An arginine stands on a helix of a DUF4325 domain-containing protein from Spiribacter, and loops from both chains of an antibody Fv close around it. That protein is our target, and the Fv is the binder being modified. Every structure and binding effect described here comes from computation, with nothing measured at the bench.

The target sequence: MTSAIKPEGSDLASRATGAALRESIEQSARDDGLATVDLSGVQTLAESFADEAFGVLALRHGVDWVVEHVEFHGASEAVLTTIARVIDRRYPVEVA

The starting binder: VH: EVQLQESGPSLVKPSQTLSLTCSVTGDGSRSGSWSWIRKFPGNKLEYMGYIIYNLLTVYHPSLKSRISITRDTSKNQHYLQLSSVTTEDTATYYCANLVLTYWGEGTLVTVSA VL: DIVLTQSPATLSVTPGDSVSLSCRASQSVSNYLHWYQQKSHESPRLLIKYASTLQSGIPSRFSGSGSGTDFTLSINSVETEDFGMYFCQQDYGVLPTFGGGTKLEIK

The two are predicted to dock like this:
Amino acid sequence: MTSAIKPEGSDLASRATGAALRESIEQSARDDGLATVDLSGVQTLAESFADEAFGVLALRHGVDWVVEHVEFHGASEAVLTTIARVIDRRYPVEVA
Amino acid sequence: EVQLQESGPSLVKPSQTLSLTCSVTGDGSRSGSWSWIRKFPGNKLEYMGYIIYNLLTVYHPSLKSRISITRDTSKNQHYLQLSSVTTEDTATYYCANLVLTYWGEGTLVTVSA
Amino acid sequence: DIVLTQSPATLSVTPGDSVSLSCRASQSVSNYLHWYQQKSHESPRLLIKYASTLQSGIPSRFSGSGSGTDFTLSINSVETEDFGMYFCQQDYGVLPTFGGGTKLEIK
């Protein structure tokens, strides 16, 4: 089962909702080997949200893990670039 | 840890295509996001463009008609091609990760007849 | 097309002096302004990210400040290994750009 995870709202800004998305991603990766994140409705993506949702994933699991287990669907060029940047800012540091 | 190394010719003739390879080792080497930067004589840096995973390439608008950034994940390499070079493309070329934390050693490319 | 203007172009100092380097953006880049050092025959090295956050492994004599359009890199008590080029870089939008650089040289 590979149902897409679609964050609520078009303006993603809070760390709490970022952490919730991260947890959904981790759960889907455990259950299905893949998490599909549908960002097609997202107009703005705050760095704090992106870092909590995706930057912390890279910190915990490494960049190769995120790329292998997470697919981003419907994201704008700006949203994808923000996500990639927050991942690279945490990379290659692992959680100690 | 990520390590990057540029390779390719040091001399290219005007009007030819400059082709460089970046070889990457360490975490993210197969699937990371990577940038190309060059430094002109006179210490001016230019961000040429980047590739995000297998999803997106972005190029400097002034280079867009001449530049190509591609990758081969089976070799942990990514490539820069710059066509129709002139002497103004003489520079030291660097590969780096997307946010410029890790840089290769750089390779000087001279465009001369 | 965000232009970063660095000043001065060259700054001559004696080891032990404290200095400030300026970077001015043609439009707001919020806090997405980063500082790099490049010594002769070396690759650039990240010093400061997000205007004011010191990169791991960088000596605490380096600090950064500013937001929006006006940014400053400060070096408290310059050491002999600090001489070289300093660049600001923004990645506020999709296309990053660099400033023209400041050369820090021994007086």
């Amino acid at each position: 089962m590979t149902s897409a995870i679609k964050p609520e709202g078009s303006d993603l800004a809070s760390r709490a909702t970022g952490a919730a998305l991260r947890e959904s991603i981790e759960q889907s990766a455990r259950d299905d080997g893949l998490a599909t994140v549908d960002l097609s409705g997202v107009q703005t993506l705050a760095e704090s949200f992106a870092d909590e949702a995706f930057g912390v994933l890279a910190l915990r699991h490494g960049v190769d893990w995120v790329v292998e287990h997470v697919e981003f669907h419907g994201a704008s060029e700006a949203v994808l670039t923000t996500i990639a940047r927050v991942i690279d800012r945490r990379y290659p540091v692992e959680v100690a | 840890e990520v390590q990057l190394q540029e390779s390719g010719p040091s001399l290219v003739k005007p009007s030819q295509t400059l082709s460089l390879t970046c070889s990457v080792t360490g975490d993210g080497s197969r699937s990371g996001s990577w940038s190309w930067i060059r430094k002109f004589p006179g210490n001016k840096l230019e961000y040429m463009g980047y590739i995000i995973y297998n999803l997106l390439t972005v190029y400097h608008p002034s280079l867009k008609s001449r530049i190509s950034i591609t990758r081969d994940t089976s070799k942990n390499q990514h490539y820069l091609q710059l066509s129709s070079v002139t002497t103004e493309d003489t520079a030291t070329y660097y590969c780096a990760n997307l946010v410029l934390t890790y840089w290769g050693e750089g390779t000087l490319v001279t465009v001369s007849a | 097309d965000i232009v970063l203007t660095q000043s001065p172009a060259t700054l001559s100092v004696t080891p032990g002096d404290s200095v400030s380097l300026s970077c001015r953006a043609s439009q707001s880049v919020s806090n997405y302004l980063h500082w790099y050092q490049q010594k002769s025959h070396e690759s650039p090295r990240l010093l400061i990210k997000y205007a004011s956050t010191l990169q791991s492994g960088i000596p605490s004599r380096f600090s950064g400040s500013g937001s929006g359009t006006d940014f400053t890199l400060s070096i408290n008590s310059v050491e002999t290994e600090d001489f070289g080029m300093y660049f600001c870089q923004q990645d506020y939008g999709v296309l990053p750009t660099f400033g023209g650089g400041t050369k820090l040289e021994i007086k």

Heavy-chain residues carry the prefix H:, light-chain residues carry L:, and target residues have no prefix. Numbering runs sequentially along each chain, without following an antibody scheme.

The arginine is Arg85, which CDR-L3 holds through backbone hydrogen bonds and a salt bridge. Nearby, CDR-H3 meets Asp88 and Arg89, CDR-H2 lies over Val67, Thr81 and Ala84, and CDR-H1 reaches Asp64. Each design adds a pair of mutations to the incumbent, the best binder so far, so neither mutation can be judged alone.

In comparison to the starting binder, the design carrying H:Gly28→Glu and H:Tyr53→Phe shows a predicted gain in affinity. In CDR-H2, the tyrosine rested on Val67 and Ala84, while phenylalanine also reaches Val63 and Ile87. Shedding the hydroxyl plausibly suits such nonpolar surroundings. H:Glu28 only grazes Asp64, but its CDR-H1 neighbours H:Ser29 and H:Arg30 gain hydrogen bonds to that residue. This design becomes the incumbent.

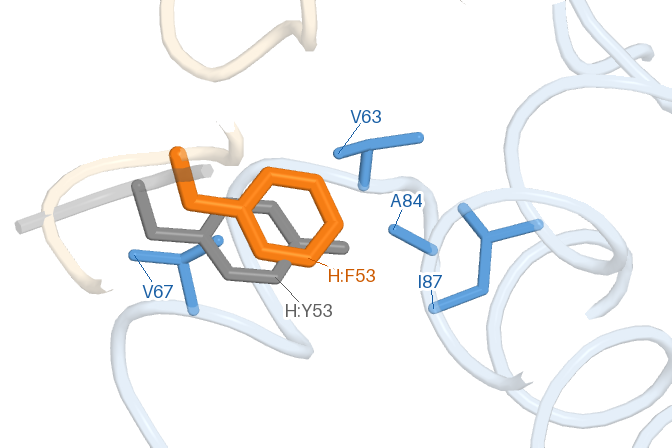
H:Tyr53→Phe beside Val63, Val67, Ala84 and Ile87, with the old side chain in gray, the new one in orange and target residues in blue. Throughout, dashed lines are the polar contacts of just the one model drawn; the text goes by what most predictions agree on, which may be fewer bonds.

Once H:Leu55→Gly and L:Tyr32→Val are made, the binder is expected to grip the target more tightly than the incumbent does. The leucine only brushed Phe72 and Leu80, and glycine makes no lasting contact. However, H:Ile52 now reaches Leu80 and H:Phe53 reaches Phe72, so trimming the side chain may let CDR-H2 settle closer. In CDR-L1, valine lies against Glu47 as the tyrosine did. Both mutations are carried forward.

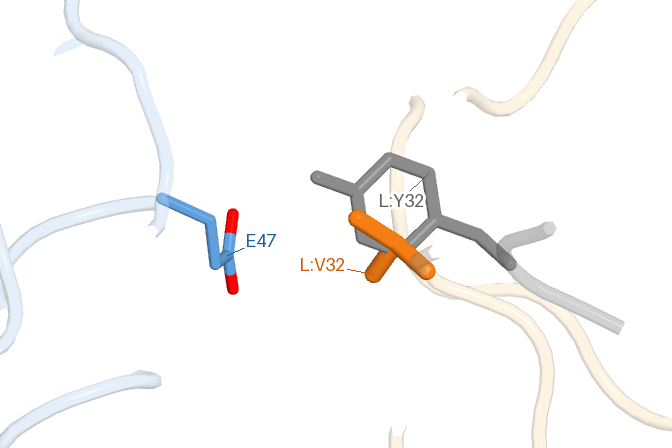
L:Tyr32→Val next to Glu47.

The H:Ser29→Thr and L:Asp91→Glu changes seem to help predicted binding. The longer acid in CDR-L3 keeps its salt bridge to Arg89 and its backbone hydrogen bond to Arg85, although it comes close to the like-charged Glu47. Position 29 loosens its contact with Tyr91, while H:Glu28 gains hydrogen bonds to the backbone of Val63 and Asp64. A better-seated CDR-H1 may contribute. This is the new incumbent.

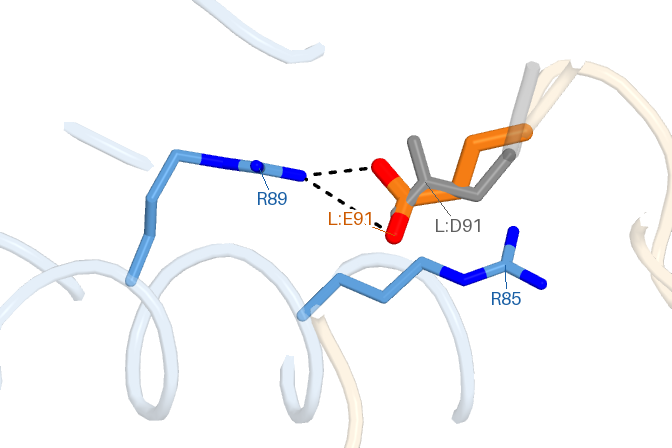
L:Asp91→Glu with Arg85 and Arg89.

H:Tyr50→His and H:Leu98→Arg in the binder sharply weaken modelled binding. Histidine loses the tyrosine's hydrogen bond and packing with Thr81. In CDR-H3, arginine forms a salt bridge to Asp88 but gives up the leucine's fit against Ala84 and Arg85, along with its backbone hydrogen bond to Asp88. The new charge pair apparently cannot repay those losses, and the incumbent stands.

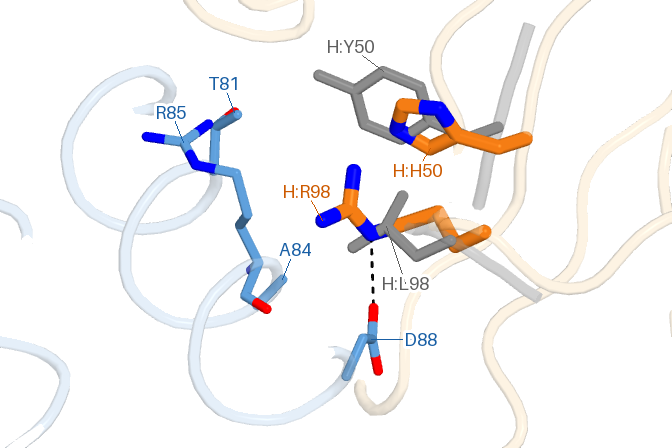
H:Leu98→Arg and H:Tyr50→His among Thr81, Ala84, Arg85 and Asp88.

With H:Ser33→Tyr and L:Tyr50→Gln under evaluation, the result is a far looser predicted binder than the incumbent. The serine in CDR-H1 hardly met the target, whereas tyrosine presses on Ala84, Ile87 and Asp88. H:Glu28 loses its bonds to the target backbone, so the ring may be displacing the loop. In CDR-L2, glutamine keeps a hydrogen bond to Glu47 but lets go of Arg89. The pair is dropped.

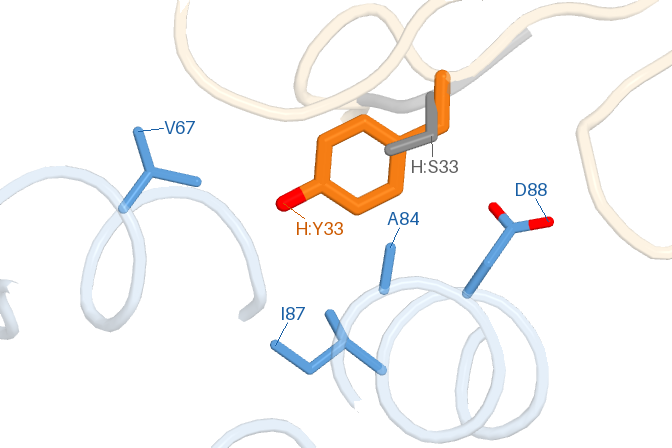
H:Ser33→Tyr with Val67, Ala84, Ile87 and Asp88.

The computed change in binding for H:Arg30→Lys and H:Gly32→Asp is a decrease. Arginine forms salt bridges with Asp64 and Glu68, while lysine merely lies against Asp64 despite having the same charge. The broad guanidinium group probably spans these acids better. Aspartate finds no steady partner where glycine skimmed Tyr91. Neither mutation is kept.

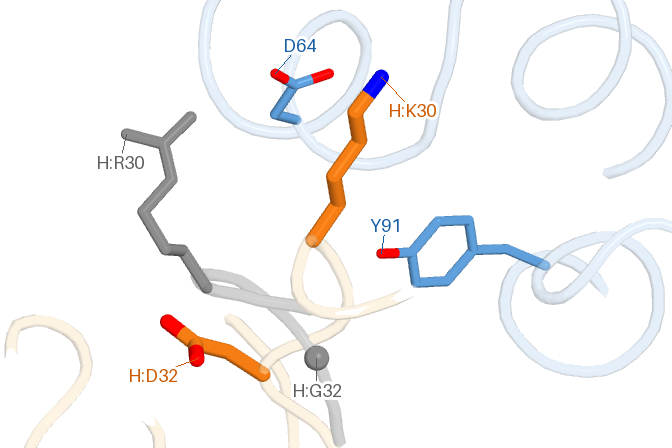
H:Arg30→Lys and H:Gly32→Asp near Asp64 and Tyr91, with the old binder laid onto the new pose.

In comparison to the incumbent, the binder carrying H:Ser33→Lys and H:Tyr102→Leu shows a large predicted loss of affinity. Its placement on the target is too uncertain to read new contacts from. Leucine cannot supply the hydroxyl with which H:Tyr102, in CDR-H3, can bond to the Pro92 backbone, and lysine may be too long for the serine's place near Ala84 and Asp88. The incumbent remains.

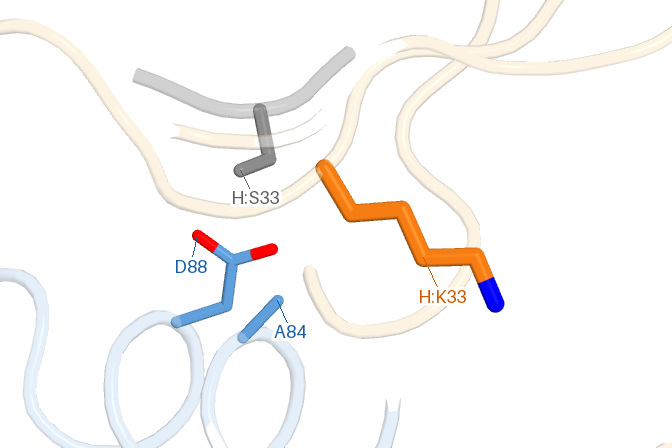
H:Ser33→Lys near Ala84 and Asp88.

Once H:Tyr102→Val and L:Pro96→Tyr are made, the binder is predicted to hold the target much more loosely. Valine loses the bond to Pro92, and the new tyrosine in CDR-L3 only grazes Arg85, as proline did. The binder also shifts, and L:Gly93 and L:Val94 lose their backbone bonds to Arg85. Replacing the rigid proline may have disturbed that loop. The design is set aside.

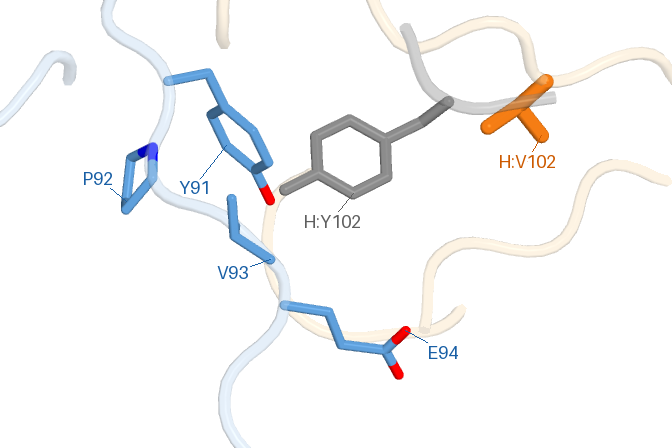
H:Tyr102→Val beside Tyr91, Pro92, Val93 and Glu94.

The H:Phe53→Val and H:Leu56→Gln changes seem to hurt predicted binding badly. Phenylalanine covers Val67, Phe72, Ile83 and Ala84, but valine scarcely reaches Val67. Being nonpolar is apparently not enough when the side chain is this short. Glutamine gives up the leucine's contact with Glu77 and only brushes Leu80. Neither goes forward.

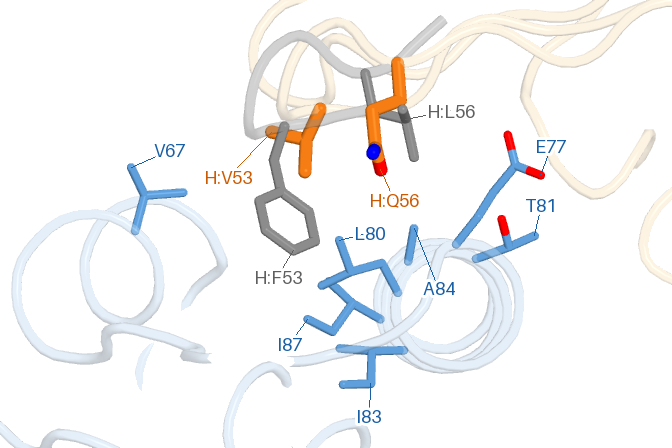
H:Phe53→Val and H:Leu56→Gln with Val67, Glu77, Leu80, Ile83 and Ala84.

H:Arg30→Asn and L:Val94→Pro in the binder weaken computed binding. Short, neutral asparagine loses the salt bridges to Asp64 and Glu68, which, like the lysine result, suggests that arginine is useful here. In CDR-L3, proline preserves the backbone bond to Arg85 but loses the valine's packing against Ala78. The incumbent is unchanged.

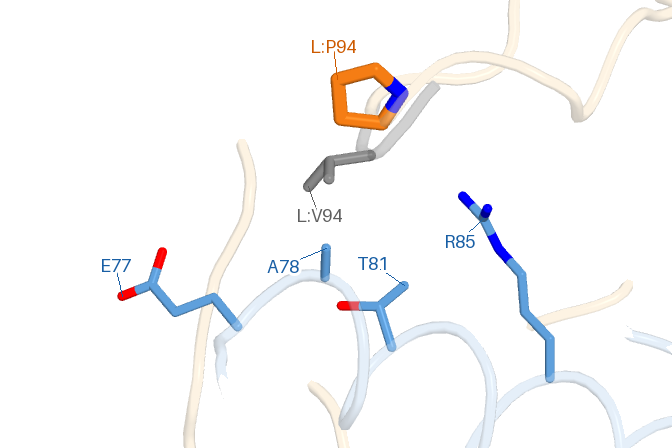
L:Val94→Pro with Glu77, Ala78, Thr81 and Arg85.

With H:Tyr50→Leu and H:Phe53→Leu under evaluation, the result is a looser predicted binder than the incumbent. Leucine at 50 cannot hydrogen-bond to Thr81 and hardly reaches it. At 53, leucine keeps Val67 but loses Phe72, Ile83 and Ala84. Both positions probably benefit from the reach of a ring, and the incumbent keeps its aromatics.

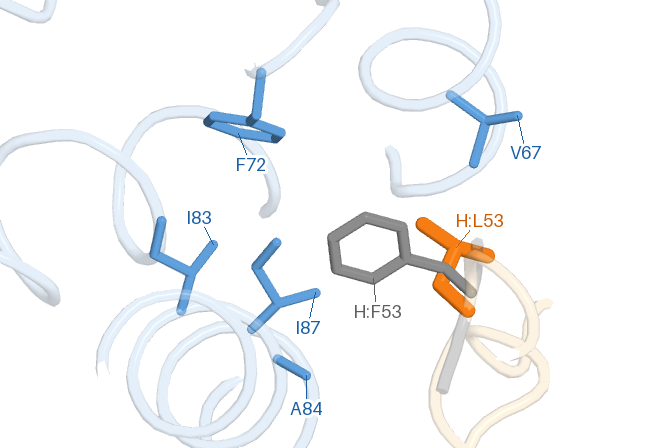
H:Phe53→Leu among Val67, Phe72, Ile83, Ala84 and Ile87.

For H:Val58→Ile and H:Leu98→Tyr, modelled binding goes down. Isoleucine, in CDR-H2, skims Endpoint residue Glu77 just as valine did. Tyrosine still lies on Ala84 and Arg85 but loses Asp88, and L:Gly93 and L:Val94 lose their bonds to Arg85. The ring may be too bulky for a spot where both chains converge. The pair is discarded.

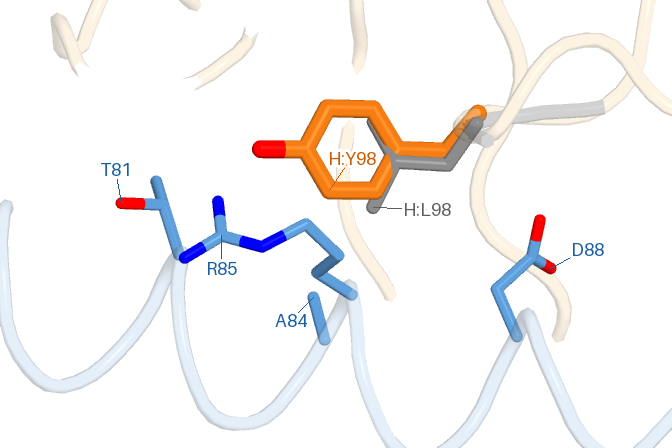
H:Leu98→Tyr with Thr81, Ala84, Arg85 and Asp88.

In comparison to the incumbent, the binder carrying H:Ile52→Val and H:Val58→Asn shows a predicted loss of affinity. Valine, a carbon smaller than isoleucine, keeps Ala84 but no longer reaches Leu80, and neighbouring H:Phe53 slips off Ile83. Position 58 remains marginal to Glu77, so thinner nonpolar packing is the likelier explanation. The incumbent holds.

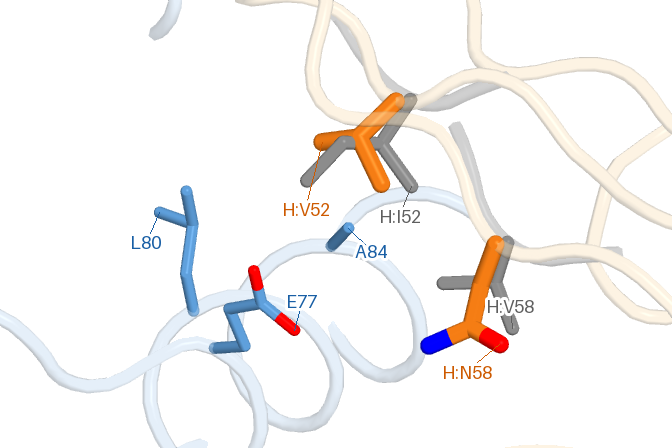
H:Ile52→Val and H:Val58→Asn beside Glu77, Leu80 and Ala84.

Once H:Phe53→Tyr and H:Leu56→Gly are made, the binder is expected to grip more loosely. Restoring the original tyrosine keeps Val67 and Ala84 but forfeits Phe72 and Ile83, consistent with a hydroxyl being unwelcome in this patch. Glycine removes the contact with Glu77, which may also cost something. Both are left behind.

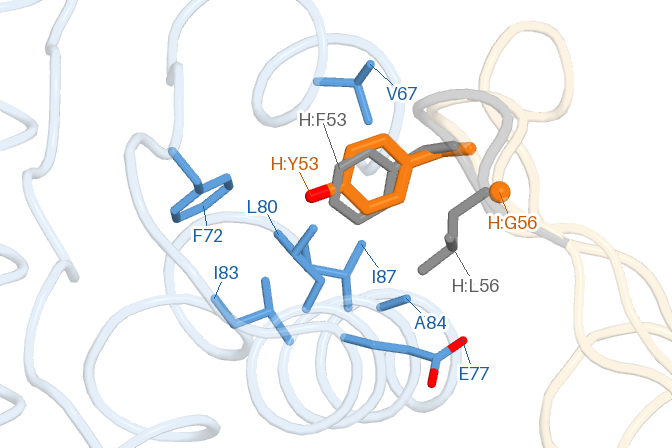
H:Phe53→Tyr and H:Leu56→Gly with Val67, Phe72, Glu77, Ile83 and Ala84.

The H:Asn97→Arg and L:Glu91→Ser changes seem to do great harm to predicted binding. In CDR-H3, asparagine hydrogen-bonds to Asp88, and arginine adds a salt bridge there and reaches Tyr91. Serine retains the backbone bond to Arg85 but loses packing against it and the salt bridge to Arg89. That loss, or crowding by the arginine, could explain the fall. The incumbent stays.

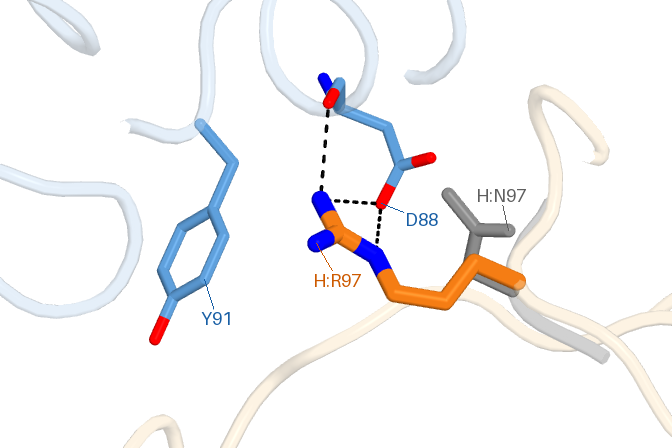
H:Asn97→Arg with Asp88 and Tyr91.

H:Tyr50→Lys and H:Phe53→Ile in the binder greatly weaken modelled binding. No reliable binding position emerges, so the new contacts are unknown. The pair removes the rings that met Thr81 and the patch around Phe72, which plausibly leaves CDR-H2 with too little to hold. It is not adopted.

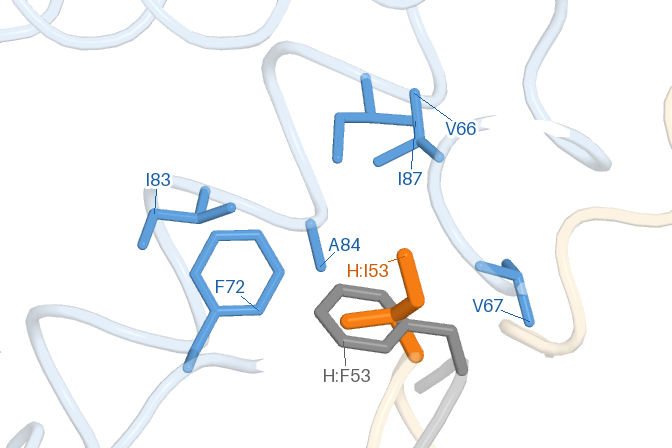
H:Phe53→Ile near Val66, Val67, Phe72, Ile83, Ala84 and Ile87.

With L:Tyr50→Glu and L:Gly93→Ser under evaluation, the result is predicted to bind about as tightly as the incumbent. Serine preserves the backbone bond to Arg85. Glutamate, however, abandons the tyrosine's hydrogen bonds and packing with Glu47 and Arg89, and puts a negative charge near Glu47. The contacts do not explain why this costs so little. With no gain, the incumbent is retained.

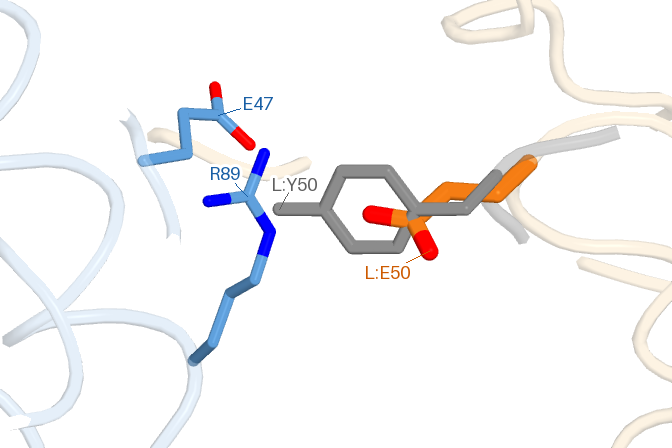
L:Tyr50→Glu with Glu47 and Arg89.

The predicted effect of H:Tyr50→Phe and H:Leu98→Phe is a decrease in binding. Phenylalanine at 50 still rests on Thr81 but lacks the hydroxyl to bond with it. At 98 it behaves like the earlier tyrosine, keeping Ala84 and Arg85 while losing Asp88. Either loss could matter, and neither mutation is kept.

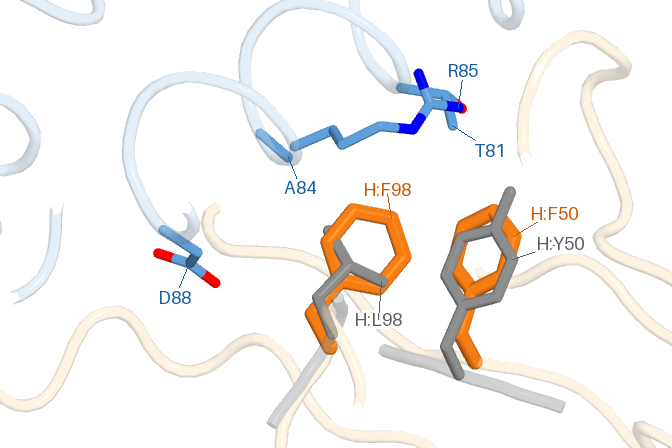
H:Leu98→Phe and H:Tyr50→Phe among Thr81, Ala84, Arg85 and Asp88.

The best design overall is therefore the third, which combines H:Gly28→Glu, H:Ser29→Thr, H:Tyr53→Phe, H:Leu55→Gly, L:Tyr32→Val and L:Asp91→Glu. It is predicted to bind far better than the starting Fv, with a confidently modelled interface.

Its sequence: VH: EVQLQESGPSLVKPSQTLSLTCSVTGDETRSGSWSWIRKFPGNKLEYMGYIIFNGLTVYHPSLKSRISITRDTSKNQHYLQLSSVTTEDTATYYCANLVLTYWGEGTLVTVSA VL: DIVLTQSPATLSVTPGDSVSLSCRASQSVSNVLHWYQQKSHESPRLLIKYASTLQSGIPSRFSGSGSGTDFTLSINSVETEDFGMYFCQQEYGVLPTFGGGTKLEIK

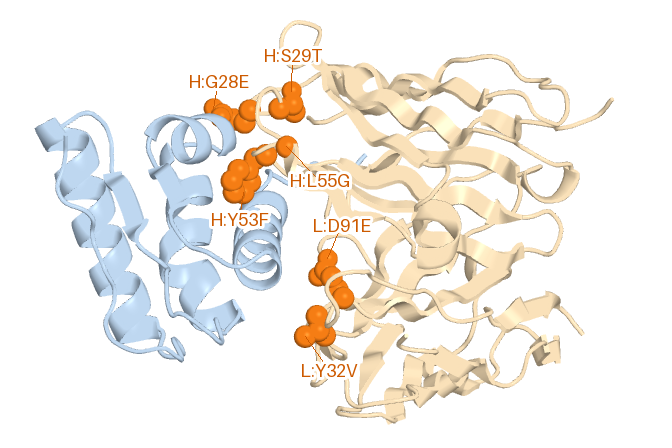
The whole final complex, with the target in pale blue, the binder in pale orange and the side chains that differ from the start as orange spheres.

So what does this target want? Allowing for the paired mutations, the predictions favor broad nonpolar cover over Val67, Phe72, Leu80, Ile83 and Ala84, supplied by H:Phe53 and H:Ile52, with room left by glycine at H:55. They favor tyrosine at H:50 to bond with Thr81, and leucine at H:98 to fit across Ala84, Arg85 and Asp88.

Around that core, they favor arginine at H:30 for Asp64 and Glu68, asparagine at H:97 for Asp88, tyrosine at H:102 for the Pro92 backbone, and glutamate at L:91 for Arg89. The CDR-L3 backbone should stay placed to hydrogen-bond with Arg85, while the side chains at L:50 and L:93 look more negotiable.

The predictions argue against smaller or more polar side chains at H:53, rings at H:98 and bulk at H:33. They also caution against giving up existing contacts for a new salt bridge to Asp88, since both designs that do so are predicted to bind far more weakly.